The starting design is a helical minibinder of 87 residues, set against a DUF952 domain-containing protein from Actinomycetota. Its third helix supplies most of the interface, with help from the second.

Target: MGVVTIHHLALRADWDGALQAGEYRVSTLGRTLDEVGFIHCSRDMAQLRGVHAAFYTAVAEPLLVLDIAPAGLDVRVEDGFPHLYGPLPLSAVTAVRPFTP

Starting design: SSTEEKFRILEKIVDYLAELAGGDRGKNLKKAFEKFRKEHPNATREEFEEFRGILFWIFYALYRDFSPEERERLRRLFEEAKKILAQ

Predicted structure:
Amino acid sequence: MGVVTIHHLALRADWDGALQAGEYRVSTLGRTLDEVGFIHCSRDMAQLRGVHAAFYTAVAEPLLVLDIAPAGLDVRVEDGFPHLYGPLPLSAVTAVRPFTP
Amino acid sequence: SSTEEKFRILEKIVDYLAELAGGDRGKNLKKAFEKFRKEHPNATREEFEEFRGILFWIFYALYRDFSPEERERLRRLFEEAKKILAQ
Repeated sequence: MGVVTIHHLALRADWDGALQAGEYRVSTLGRTLDEVGFIHCSRDMAQLRGVHAAFYTAVAEPLLVLDIAPAGLDVRVEDGFPHLYGPLPLSAVTAVRPFTP
Repeated sequence: SSTEEKFRILEKIVDYLAELAGGDRGKNLKKAFEKFRKEHPNATREEFEEFRGILFWIFYALYRDFSPEERERLRRLFEEAKKILAQ
């Protein structure tokens, strides 16, 4: 995944928890890195919006988009989606934005 | 395999995941599939694989909530879909 930014759709509460813990370890919908084996990401915003539309529209909690610089991270593209095998260090998060549909 | 066969295997997965997810989450998944079918009636292999990837993402998201029998049934459906979409 060269230097192209990838994205992660996060619950605000999970991001706030990561700020306290020093790293982000949530894969998707509250499932942990340990439970899933990787952190689920999106290659671009169109892909992220597709995931949101398919499964996240019932989520009432505030959602954020984490922009991630993948350099130095173990990111593997599987089934068309970037999967981060390991915790997301906060230093790799280049922006945190409110998700809007 | 035909385009309709590809839609049919994905629909089987959609229907079962929607049943297991329940409520609005299940309804939204079905709507997402119908939108995909409407917008991509001649979907490419890449477009089919993208949608299967979203379904597999949902399987991962809900994995611990499924029974062993439900996991095995989904695994078989995803394997069948992989074979059909590769044709």

At the centre, binder W57 lies against target T28, H40 and V51, while binder R25, I58 and L62 gather around target F55. Salt bridges join binder E50, R52, R64 and D65 to target R43, D79, E35 and R31, respectively. All structures and changes in binding here are computed, not measured.

Claim: the I58F mutant is predicted to bind better than the starting design. Agree or disagree?

Result: Disagree; it is predicted to bind worse. Binder I58, in helix 3, rests against target F55. A phenyl ring may be too bulky there, but the mutant cannot be placed reliably, so this is only an inference. I58 stays.

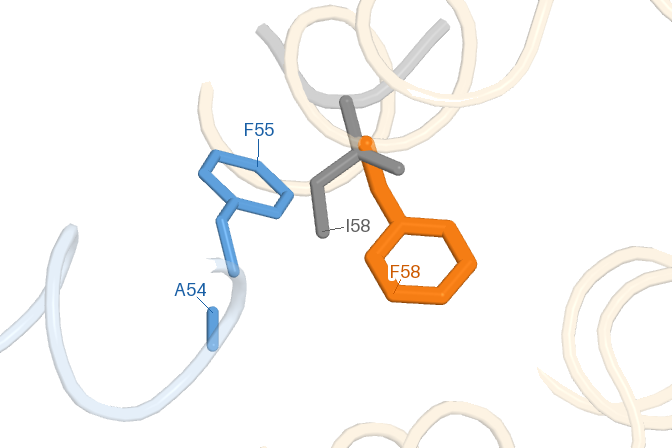
I58F near target A54 and F55, with the old side chain in gray, the new one in orange and target residues in blue. Only one of the repeated predictions is pictured each time, with dashes for its possible hydrogen bonds; a bond that most other predictions lack is treated as absent in the text.

What does L62M do to the predicted strength of the complex?

Result: Nothing notable. Methionine touches target F55 from helix 3 as leucine does, suggesting that either aliphatic chain can cover the ring. Target R31 loses its salt bridge to binder D65 and meets binder Y63 instead. L62 stays.

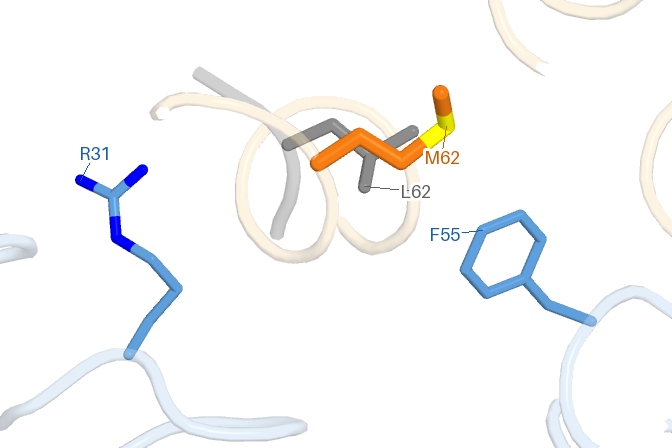
L62M near target R31 and F55.

Is the F56M mutant expected to bind more tightly or more loosely than the running best?

Result: Far more tightly, in the prediction. Both side chains reach from helix 3 to target D79, so the contacts do not explain the gain. Flexible methionine may fit beside the carboxylate more easily than a rigid ring does. F56M is carried forward.

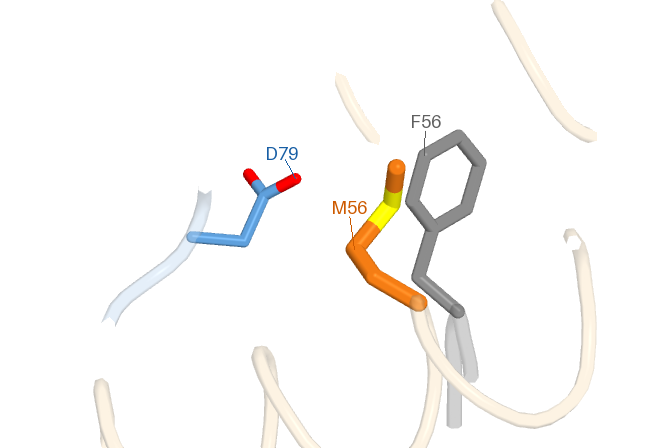
F56M beside target D79.

Is complex formation predicted to be favoured or disfavoured by I54V?

Result: Disfavoured. In the running best, I54 of helix 3 touches target G50 and F81. Valine, a carbon shorter, reaches only F81. Glycine leaves room on the surface of the target's helix, and isoleucine probably fills it better. I54 stays.

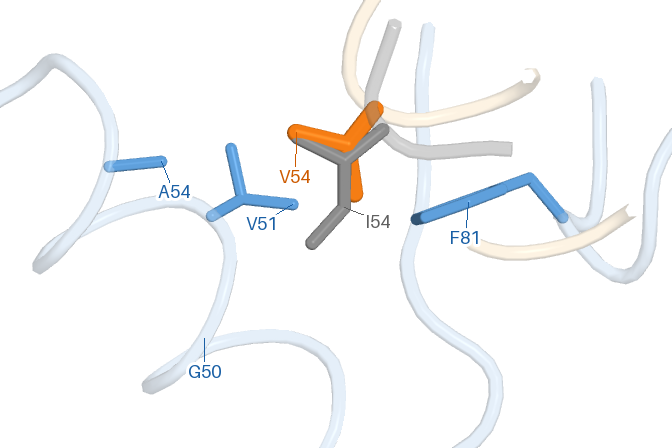
I54V among target G50, V51, A54 and F81.

If W57Y were adopted, would it be worth keeping for predicted binding?

Result: Yes, computed binding improves greatly. Tyrosine preserves this central position's contacts with target T28, H40, V51 and F81. It gives up tryptophan's hydrogen bond to T28, but touches and hydrogen-bonds to target Y56. A smaller ring tipped with a hydroxyl seems to suit this partly polar pocket. W57Y joins F56M in the running best.

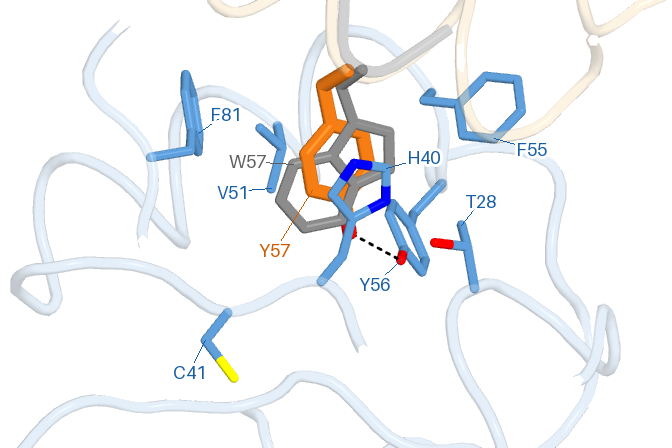
W57Y among target T28, H40, V51, Y56 and F81.

Is the mutant combining I54L, M56T, Y57T and D65E predicted to be a poorer binder than the running best?

Result: Yes, far poorer. Binder T57 hydrogen-bonds to target H40 but lacks tyrosine's reach to target V51, Y56 and F81. Binder T56 only grazes target D79, binder E65 lacks the salt bridge to target R31, and binder L54 trades target G50 for V51 and F55. An underfilled pocket is plausible, though no single mutation in this helix 3 set can be blamed. None is kept.

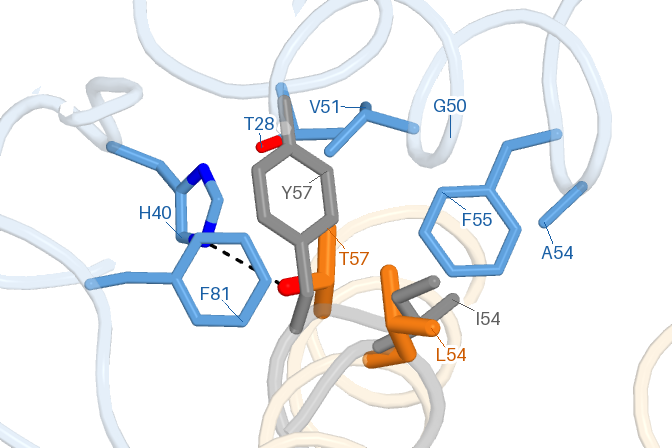
Y57T and I54L among target T28, H40, G50, V51, F55 and F81.

Claim: the mutant with R25L, R52Y, I58P and R64P is predicted to bind better than the running best. Agree or disagree?

Result: Disagree; modelled binding is far worse. Binder L25 and P58 still meet target F55, but binder Y52 merely touches target D79 where arginine paired with its charge. Binder P64 scarcely reaches target E35, and binder Y57 parts from target Y56. Proline lacks a backbone NH and may distort helix 3 at position 58, although the effects cannot be separated. The set is dropped.

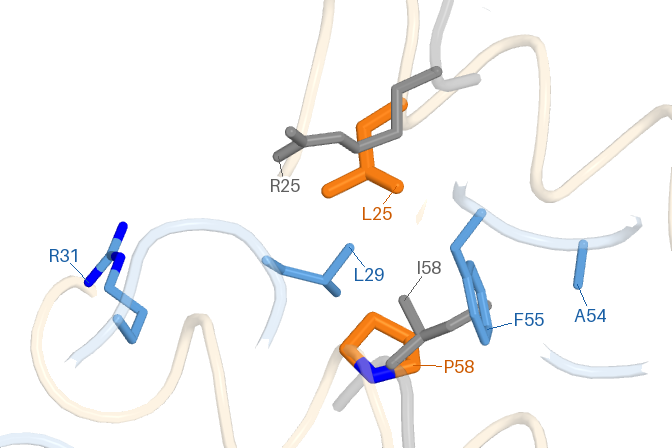
R25L and I58P near target L29, R31, A54 and F55.

What does G53K do to the computed strength of the complex?

Result: Weakens it greatly. Binder G53, in helix 3, only brushes target D79 and F81, whereas lysine lies against both and against target G80. Meanwhile binder E50 loses its hydrogen bond to target Q47, and binder Y57 no longer nestles against target Y56. The long side chain probably wedges its neighbours out of place. G53 stays.

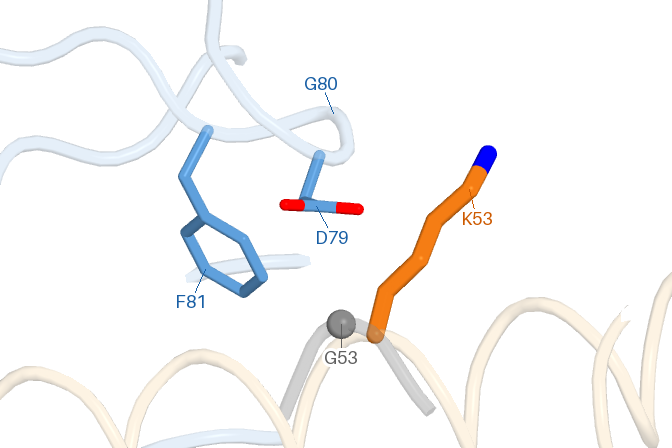
G53K beside target D79, G80 and F81.

Is the mutant with R25M, Y57W, Y60R and R64L expected to bind more tightly or more loosely than the running best?

Result: More loosely, by prediction. Binder W57 occupies the pocket without a hydrogen bond to target Y56. Binder R60 keeps target F38 and pairs with target E78, but loses tyrosine's contacts with target H40 and H83 and its hydrogen bond to target D79. Binder M25 and L64 still touch target F55 and E35, respectively. The decline fits the earlier preference for Y57, though the other mutations may contribute. None is kept.

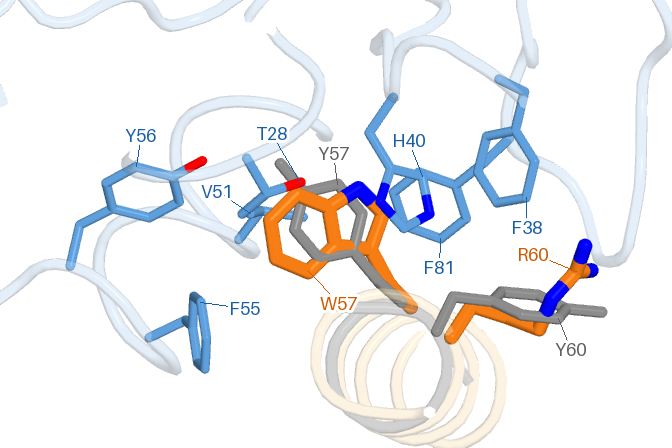
Y57W and Y60R among target T28, F38, H40, V51 and Y56.

Is complex formation predicted to be favoured or disfavoured by A61G?

Result: Strongly disfavoured. The backbone hydrogen bond to target R31 survives, but the contacts with target T28 and F55 vanish along with alanine's methyl group. Binder Y57 also loses its hold on target Y56. Glycine may both leave a gap and loosen helix 3. A61 stays.

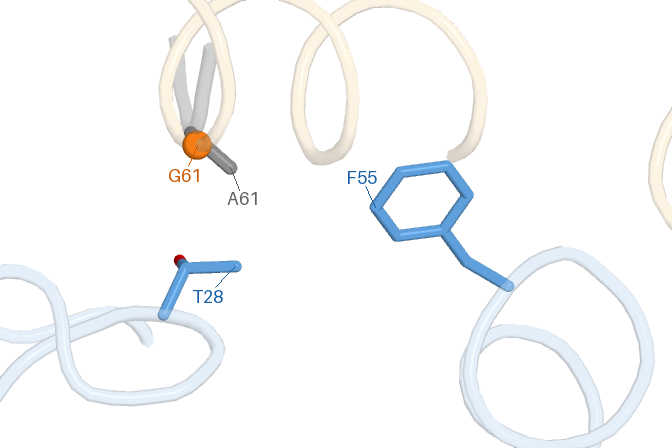
A61G near target T28 and F55.

If N28L were adopted, would it be worth keeping for predicted binding?

Result: No, computed binding declines sharply. Binder N28, in helix 2, hydrogen-bonds to target T57. Leucine is similar in size but has no polar group, and it only skims that part of the target. Contacts with target G50 and D79 also lapse, suggesting that the hydrogen bond helps seat the whole binder. N28 stays.

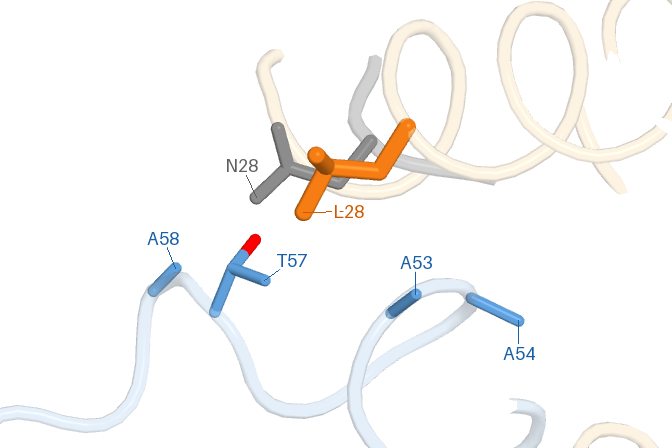
N28L near target A53, A54, T57 and A58.

Is the D65N mutant predicted to be a poorer binder than the running best?

Result: Yes, much poorer. Neutral asparagine, late in helix 3, loses the salt bridge to target R31 and finds no lasting partner. Binder Y57, Y60 and A61 slip from target F81, H83 and T28, respectively. Since L62M loses the same bridge without penalty, these wider shifts may matter more than the bridge alone. D65 stays.

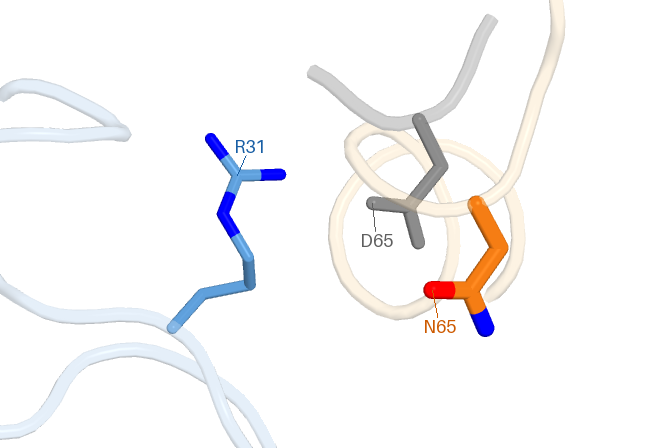
D65N beside target R31.

Claim: the L62F mutant is predicted to bind better than the running best. Agree or disagree?

Result: Disagree; it is predicted to bind worse. Phenylalanine retains target F55 and adds target R31, but binder A61 leaves F55, and binder Y57 sits less snugly against target Y56. With methionine tolerated here, the ring's rigid bulk is a likely cause. L62 stays.

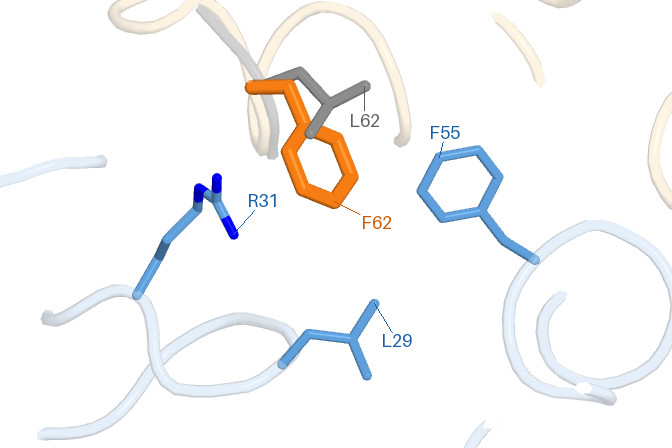
L62F near target L29, R31 and F55.

What do K12E, R45K, E50D and R64P together do to the predicted strength of the complex?

Result: They strengthen it. Binder positions 12, in helix 1, and 45, in helix 3, have no persistent target contact before or after. The shorter binder D50 keeps the salt bridge to target R43 and the hydrogen bond to target Q47, and now also rests against Q47. Binder P64 meets target R31 where arginine touched target E35.

Elsewhere, binder Y57 trades target F81 for F55 and hydrogen-bonds to the backbone of target L29. Target R31 gains a backbone hydrogen bond with binder Y60 while losing its bridge to binder D65. Helix 3 may be better seated, but no single mutation can take the credit. All are carried forward.

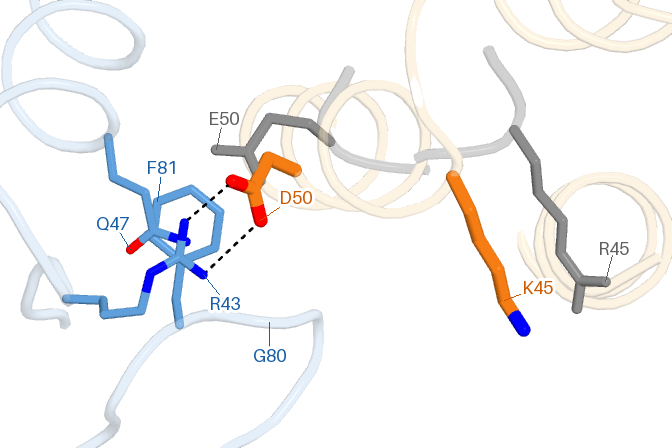
E50D and R45K with target R43, Q47, G80 and F81.

Is the Y57V mutant expected to bind more tightly or more loosely than the running best?

Result: Far more loosely, in the prediction. Valine still touches target T28, H40 and F55, but misses target V51 and Y56 and cannot make tyrosine's hydrogen bonds to Y56 and the L29 backbone. New contacts from binder I58 and A61 to target L29 do not compensate. The pocket appears to need both reach and a polar tip. Y57 stays.

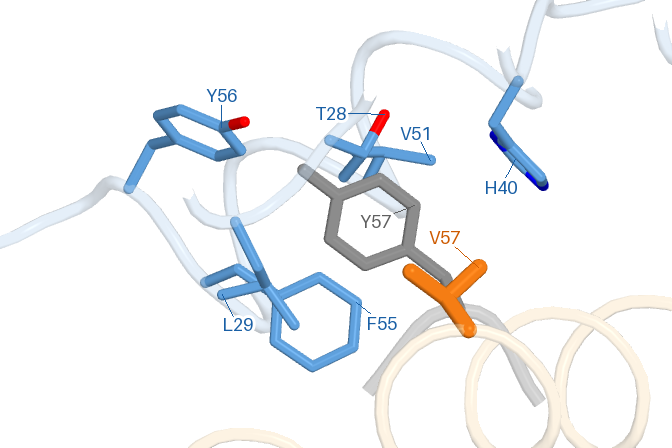
Y57V among target T28, L29, H40, V51, F55 and Y56.

Is complex formation predicted to be favoured or disfavoured by I54Y?

Result: Heavily disfavoured. Binder I54 sits against target G50, while the mutant yields no trustworthy arrangement from which to read contacts. As the smaller valine also fares worse, the space may be sized for isoleucine, with tyrosine overfilling it. I54 stays.

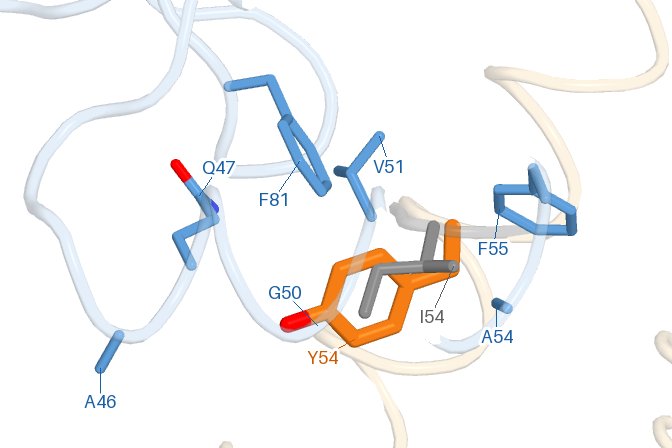
I54Y near target Q47, G50, V51, A54 and F81.

The best design overall carries K12E, R45K, E50D, F56M, W57Y and R64P. It is predicted to bind far better than the starting design, with a confidently modelled interface.

Final design: SSTEEKFRILEEIVDYLAELAGGDRGKNLKKAFEKFRKEHPNATKEEFEDFRGILMYIFYALYPDFSPEERERLRRLFEEAKKILAQ

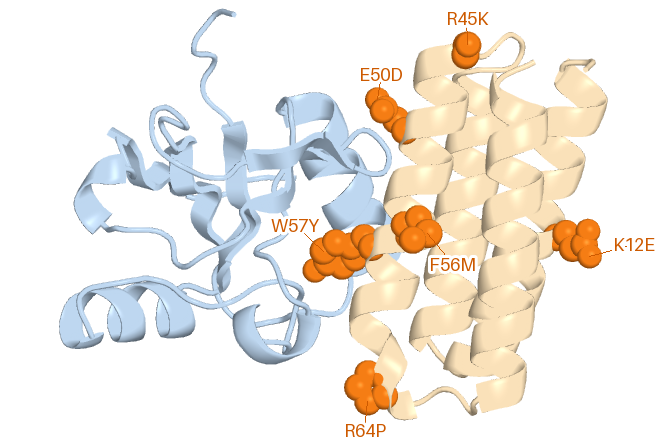
The final complex, with the target in pale blue, the binder in pale orange and side chains that differ from the start as orange spheres.

The predictions favour an interface centred on tyrosine at binder position 57, its ring among target T28, H40, V51 and F55, with hydrogen bonds to target Y56 and the backbone of L29. Around it they favour modestly sized nonpolar side chains: binder I54 against target G50, binder M56 beside target D79, and binder I58, A61 and L62 around target F55, with methionine about as good at 62.

Among polar contacts, the favoured designs keep binder N28 bonded to target T57, an acid at binder 50 facing target R43, and binder R52 and Y60 engaging target D79. Aspartate is preferred to asparagine at binder 65, although its salt bridge is absent from the final complex. On the binder, the predictions argue against aromatic rings at 54, 58 and 62, lysine in place of G53, leucine in place of N28, and trimming I54 or Y57 to valine or A61 to glycine.